# Side-chain replacements in a nanobody designed against a Rothia DUF2218 protein

The target was a DUF2218 domain-containing protein from Rothia.

Target sequence: MSDYPAPETLHHTSRAVVETSRPQRYVKQMVSHMGRKIPIEQIPGGHRLTFNRDNVFRGYADLLVDDAQDDAARLLLLAYGTDAQNLTAVERALGNHLERFGEREGLKVNFS

Starting nanobody, numbered sequentially along the chain: EVQLVESGGGLVQAGGSLRLSCVASGISIEDALLAWYRQPPGNERDWVATIVHFFKVYADSVKGRFTVSRDNAKNTLYLQMNSLEPEDTATYYCWDSGHNIWGQGTLVTVSS

All structures were computer models, and their effects on binding were predicted rather than measured.

## 1. Val52Leu + Lys56Glu

Val52Leu + Lys56Glu, both in CDR2, ranked worse than the starting design, which remained the incumbent. Val52 had rested against target Leu64, while Lys56 only grazed target Arg15. The variant could not be placed reliably, so neither the longer side chain nor the reversed charge could be singled out as the cause.

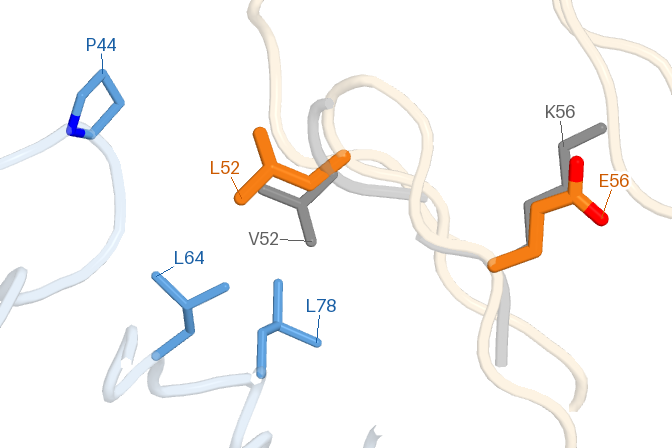
Val52Leu + Lys56Glu near target Pro44, Leu64 and Leu78, with old side chains gray, new ones orange and target residues blue. The close-ups each come from a single predicted structure, whose polar contacts are dashed; the description keeps to bonds found in a majority of the models.

## 2. Phe54Asn + Ser97Asp

Phe54Asn + Ser97Asp was predicted to be neutral and was not retained. In CDR2, Phe54 had packed against target Glu8 and Tyr80, whereas Asn54 made a backbone hydrogen bond to target Arg74. In CDR3, Ser97 had brushed target Val65, whereas Asp97 formed a salt bridge with target Arg48. The nanobody had docked differently, so these contacts said little about the original pose.

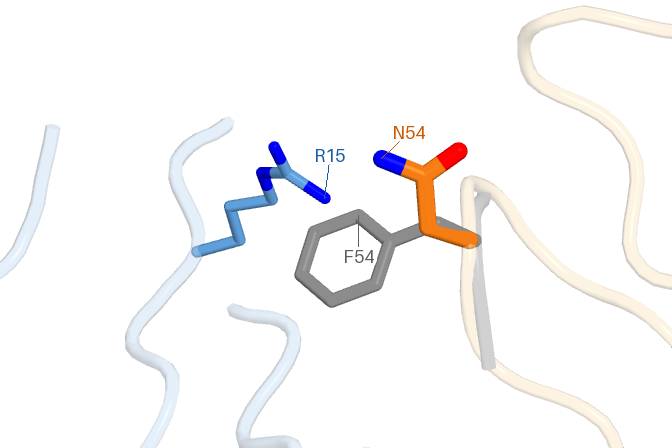
Phe54Asn near target Arg15, with the old binder laid onto the new pose.

## 3. Gly98Val

Predicted affinity rose with Gly98Val, and this variant became the incumbent. Gly98 in CDR3 had no steady partner, while valine just reached target Pro44. Elsewhere, binder Thr50 lost its hydrogen bond to target Asp66. So light a contact hardly explained the gain, although replacing glycine may also have stiffened the loop.

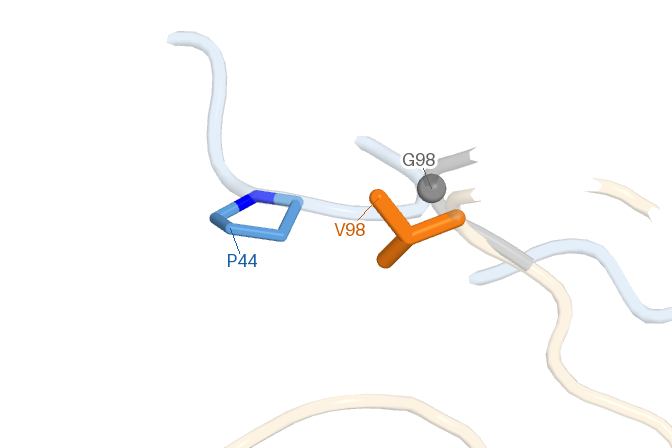
Gly98Val beside target Pro44.

## 4. His53Val + Phe55Lys

His53Val + Phe55Lys was predicted to be severely damaging. In the incumbent's CDR2, His53 lightly touched target Arg48, Asp62, Leu78 and Tyr80, and Phe55 lay across the strand residues Thr13, Ser14, Arg15, Leu78 and Tyr80 of the target. No dependable pose emerged for the variant. Exchanging a ring for a positive charge near target Arg15 was a plausible cause, though not an isolated one.

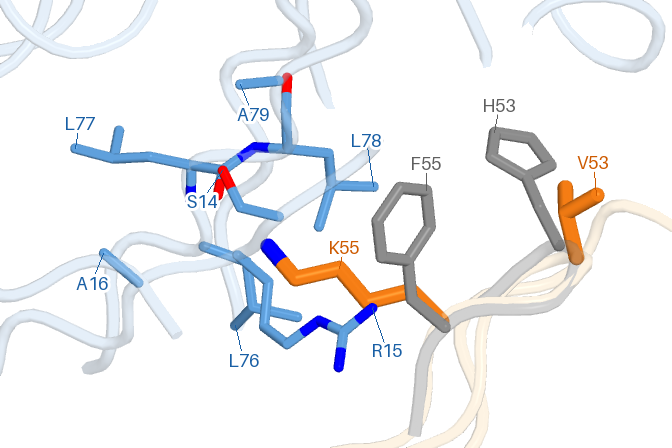
His53Val + Phe55Lys, laid onto the incumbent's pose, near target Ser14, Arg15 and Leu78.

## 5. His53Trp + Phe55Gln

His53Trp + Phe55Gln also ranked far worse, leaving the incumbent unchanged. Its placement was uncertain, so new contacts could not be read. Glutamine is uncharged, which suggested that charge alone was not the difficulty. Loss of the Phe55 ring, or either change at binder position 53, could have mattered.

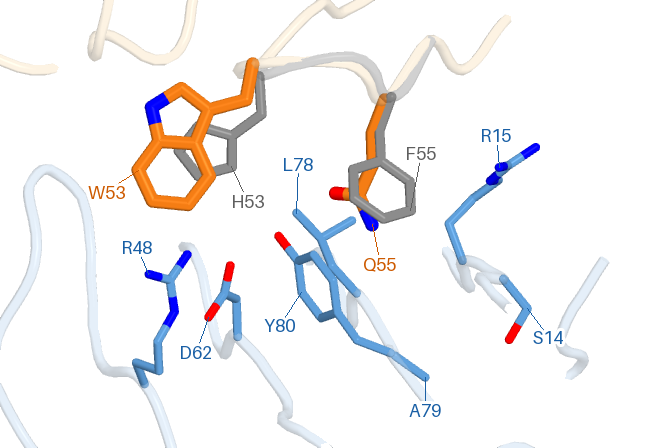
His53Trp + Phe55Gln, laid onto the incumbent's pose, near target Arg15, Arg48, Leu78 and Tyr80.

## 6. Leu33Pro + Phe54Tyr

Leu33Pro + Phe54Tyr was predicted to be tolerated, without displacing the incumbent. In CDR1, Leu33 had contacted target Leu64, and proline met target Pro44 instead. Phe54 had packed against target Glu8, Thr13 and Tyr80, but tyrosine only skimmed Glu8 and Leu10. Binder Val52 gained contact with target Leu78, so nonpolar packing seemed to have been redistributed.

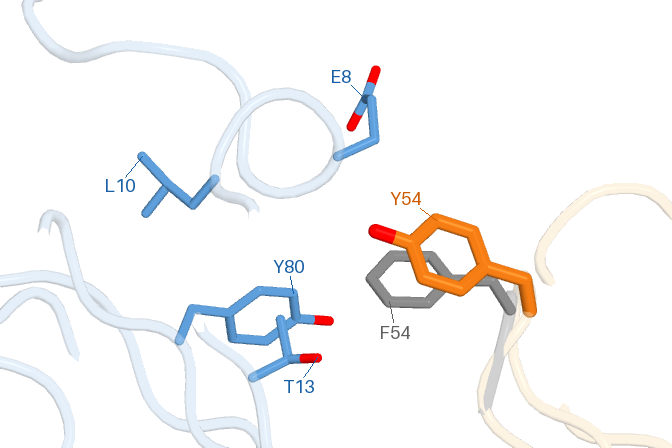
Phe54Tyr near target Glu8, Leu10, Thr13 and Tyr80.

## 7. Leu33Ile + Phe54Thr

Predicted affinity fell sharply with Leu33Ile + Phe54Thr, and the pair was discarded. The incumbent's contacts, from Leu33 to target Leu64 and from Phe54 to target Glu8, Thr13 and Tyr80, gave way to an unresolved pose. Both new side chains branch close to the backbone and might have strained their loops, but their effects could not be separated.

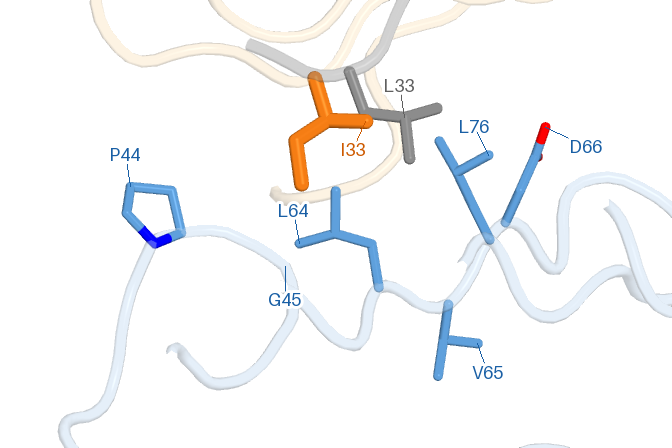
Leu33Ile near target Pro44, Gly45 and Leu64.

## 8. His53Tyr

His53Tyr alone greatly underperformed the incumbent in silico. Histidine had sat loosely beside target Arg48, Asp62, Leu78 and Tyr80. Tyrosine offers a larger, less polar ring, but without a trustworthy model of the complex the contacts could not explain the loss.

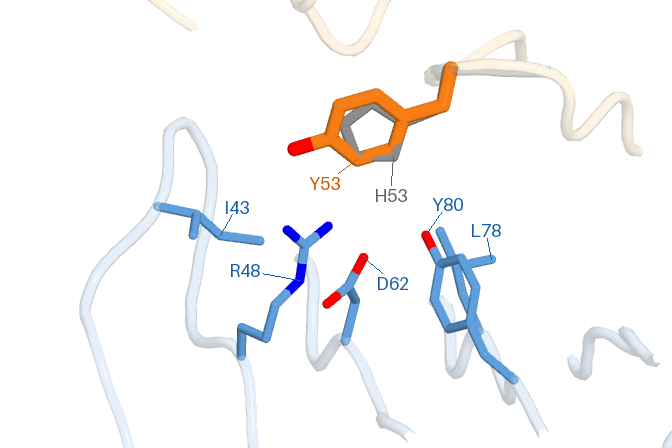
His53Tyr, laid onto the incumbent's pose, near target Arg48, Asp62, Leu78 and Tyr80.

## 9. Ser97Ile

Ser97Ile was predicted to be strongly deleterious and was set aside. Ser97 had no persistent target contact in this incumbent, and the isoleucine variant found no convincing pose. The replacement put nonpolar bulk into CDR3, but no lost contact accounted for the result.

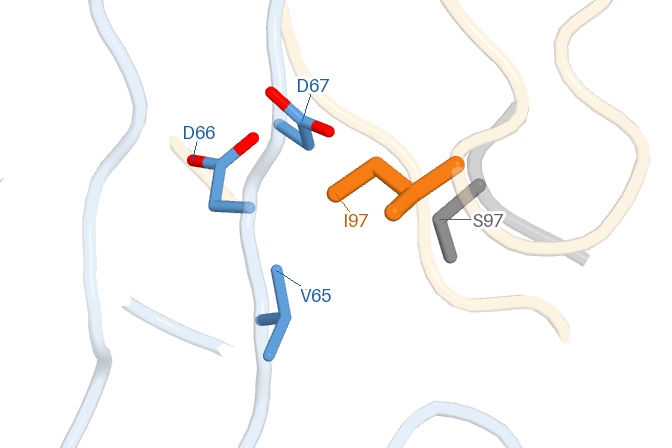
Ser97Ile near target Val65, Asp66 and Asp67.

## 10. Val57Phe

Val57Phe left predicted affinity essentially unchanged, and the incumbent stood. Val57 in CDR2 had packed against target Arg15 and Val17, and the larger ring extended this to Leu76 and Leu78. Binder Thr50 regained its hydrogen bond to target Asp66, and binder Lys56 made a backbone hydrogen bond to target Arg15. The strand surface apparently had room for a ring, but the added contact brought no advantage.

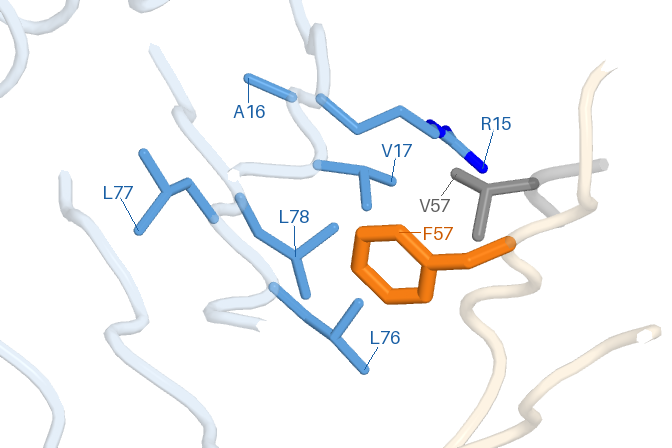
Val57Phe against target Arg15, Val17, Leu76 and Leu78.

## 11. Phe55Leu

Phe55Leu ranked far worse than the incumbent. Phenylalanine had spanned the target strands from Thr13 and Arg15 to Leu78 and Tyr80, whereas the leucine variant had no reliable placement. Because leucine is also hydrophobic, this single replacement implied that the site needed the breadth or flatness of the ring, consistent with the lysine and glutamine variants.

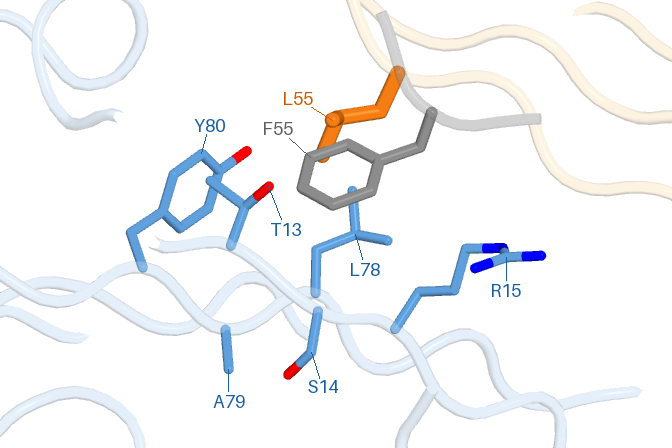
Phe55Leu near target Thr13, Arg15, Leu78 and Tyr80.

## 12. Val52Met

With Val52Met, predicted affinity fell, and valine was kept. Both side chains packed against target Leu64, so the contacts did not explain the difference. Together with the earlier leucine variant, the result hinted that a compact residue branched near the backbone suited this position better than a longer one.

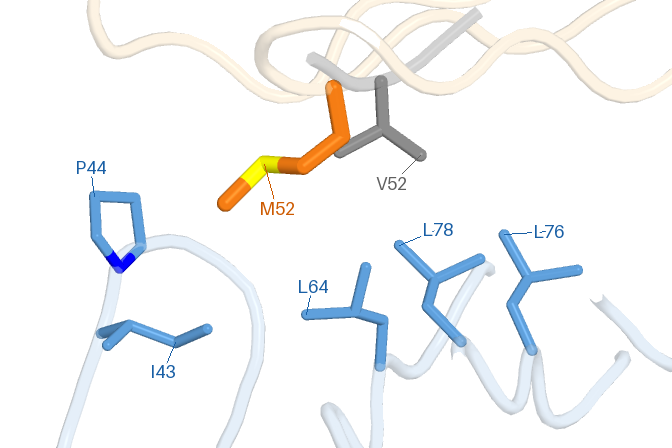
Val52Met near target Leu64, Leu76 and Leu78.

## 13. Phe54Tyr

On its own, Phe54Tyr was predicted to be neutral and was not adopted. Packing against target Glu8, Thr13 and Tyr80 loosened into glancing contacts with Pro7, Leu10, Thr13 and Tyr80. Meanwhile, binder Tyr37 reached target Arg74 and binder Val57 reached target Leu76. Close packing at position 54 therefore appeared dispensable, or was offset by these gains.

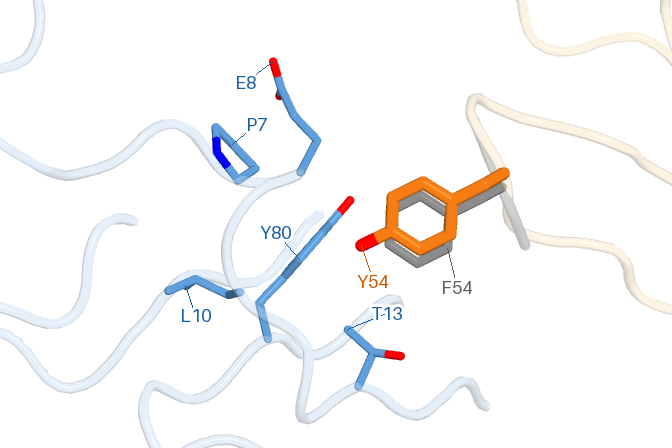
Phe54Tyr near target Pro7, Leu10, Thr13 and Tyr80.

## 14. His53Tyr + Asn100Lys

His53Tyr + Asn100Lys outperformed the incumbent by a wide margin in silico and replaced it. Tyr53 packed against target Leu78, which histidine had only brushed. In CDR3, Asn100 had lacked a steady partner, whereas Lys100 formed a salt bridge with Asp67 in an acidic target loop. Binder Val52 and Val57 gained contact with target Leu78 and Leu76, respectively, and binder Trp95 exchanged packing on target Asp66 for a hydrogen bond.

His53Tyr alone had ranked far worse on the same background, so Lys100 made the difference between the two variants, perhaps by anchoring the pose. Whether tyrosine added anything remained unknown, because lysine was never tried alone.

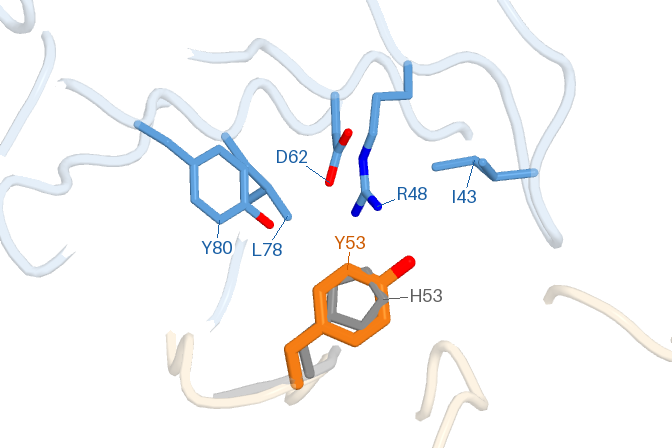
His53Tyr near target Arg48, Asp62, Leu78 and Tyr80.

## 15. Ser97Ile

Ser97Ile, repeated on the new incumbent, was predicted to be beneficial and was carried forward. Serine had by now formed a hydrogen bond to target Asp66. Isoleucine packed against that residue instead, and binder Val52 gained contact with target Leu76. The reversal from trial 9 suggested that nonpolar bulk helped here only once Tyr53 and Lys100 were present, possibly because CDR3 was better seated.

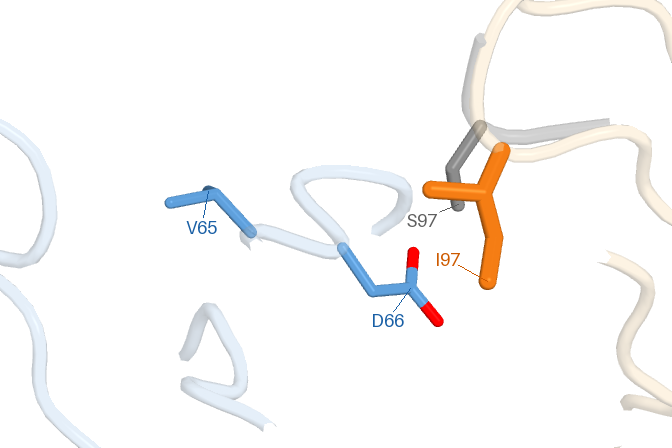
Ser97Ile beside target Val65 and Asp66.

## 16. Val52Ile

Val52Ile ranked level with the incumbent, which was retained. Valine had contacted target Leu76, whereas isoleucine met Leu64 and Leu78, and binder Leu33 lost its contact with Leu64. One hydrophobic contact seemed to substitute for another. Unlike leucine and methionine, isoleucine shares valine's branching, which may explain its tolerance, although the background also differed.

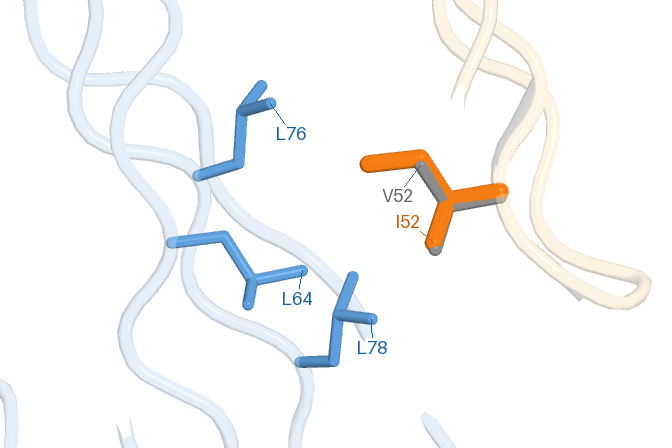
Val52Ile among target Leu64, Leu76 and Leu78.

## 17. Val98Leu

Val98Leu was predicted to be tolerated but was not kept. Both side chains rested on target Pro44, while binder Leu33 and Tyr37 lost their packing against target Leu64 and Asp66, respectively. Valine was apparently large enough to cover this loop proline.

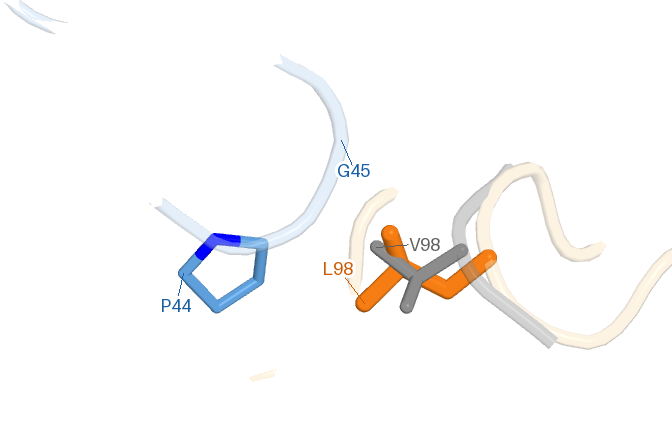
Val98Leu beside target Pro44 and Gly45.

## 18. Trp95His

Predicted affinity held steady with Trp95His, and the incumbent stayed. Trp95 in CDR3 had hydrogen-bonded to target Asp66 and packed against Ala68, both of which the smaller ring only grazed. Framework Tyr37 gained a hydrogen bond to target Arg74 but lost packing on Asp66, and binder Val52 left target Leu76. The new bond may have compensated for the looser fit.

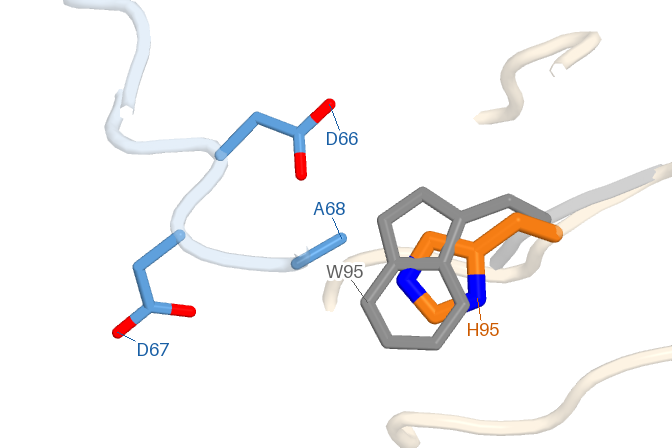
Trp95His near target Asp66, Asp67 and Ala68.

## 19. Thr50Ile + Phe55Leu

Thr50Ile + Phe55Leu was predicted to be highly damaging and was rejected. In CDR2, Thr50 had lightly touched target Asp66 and Leu76, and isoleucine packed against Leu76. Leu55 kept contact with target Leu78 but lost the ring's reach to Thr13, Arg15 and Tyr80. Binder Asp46 gained a salt bridge with target Arg74, while binder Val52 lost target Leu76. Given trial 11, the missing ring was the likelier cause, though Thr50Ile was never tested separately.

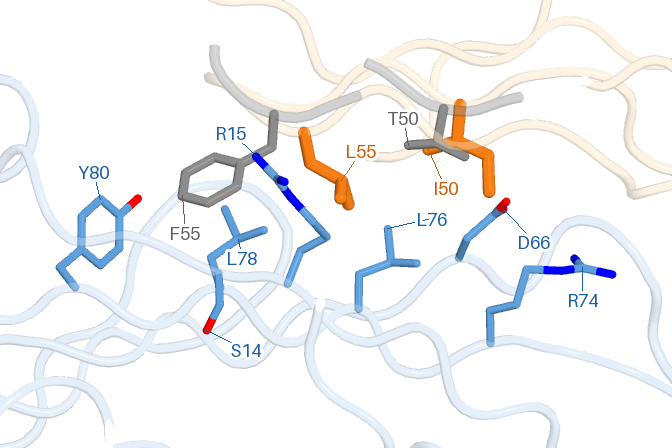
Thr50Ile + Phe55Leu near target Arg15, Asp66, Leu76, Leu78 and Tyr80.

## The best design and the target's preferences

The best design, from trial 15, carried His53Tyr + Ser97Ile + Gly98Val + Asn100Lys. It ranked far better than the start, and its interface was modelled with confidence.

Final sequence: EVQLVESGGGLVQAGGSLRLSCVASGISIEDALLAWYRQPPGNERDWVATIVYFFKVYADSVKGRFTVSRDNAKNTLYLQMNSLEPEDTATYYCWDIVHKIWGQGTLVTVSS

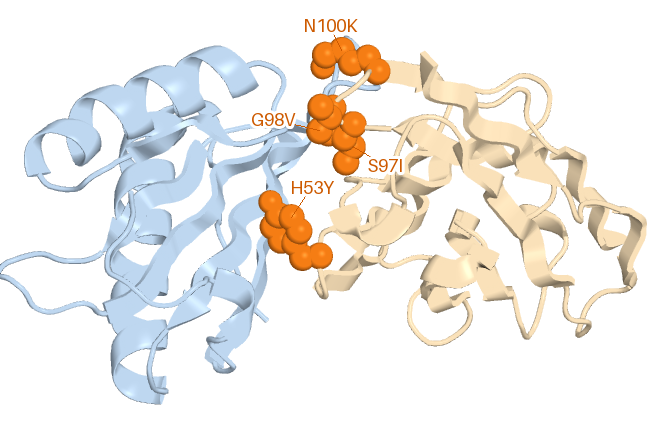
The final complex, with the target pale blue, the binder pale orange and side chains that differ from the start as orange spheres.

On the target's strands, the predictions favored hydrophobic coverage, above all by binder Phe55 across target Thr13, Arg15, Leu78 and Tyr80. Around it, binder Leu33, Val52, Tyr53 and Val57 covered target Leu64, Leu76, Leu78 and Val17, respectively. Valine or isoleucine suited binder position 52, while positions 54 and 57 accepted alternatives without gain.

Along the target's Asp66 to Gln69 stretch, the models favored polar partners backed by packing. Binder Lys100 paired with Asp67, Tyr37 and Trp95 hydrogen-bonded to Asp66, and binder Ile97 packed against it. The framework, never varied, also supplied Trp102 against target Ala68, Trp47 against target Val17 and Arg74, and a backbone hydrogen bond from Arg45 to target Gln69. A modest aliphatic residue at binder position 98 sufficed for target Pro44.

The predictions argued against removing the ring at binder position 55, placing methionine at 52, or introducing Tyr53 or Ile97 without the positive charge at position 100.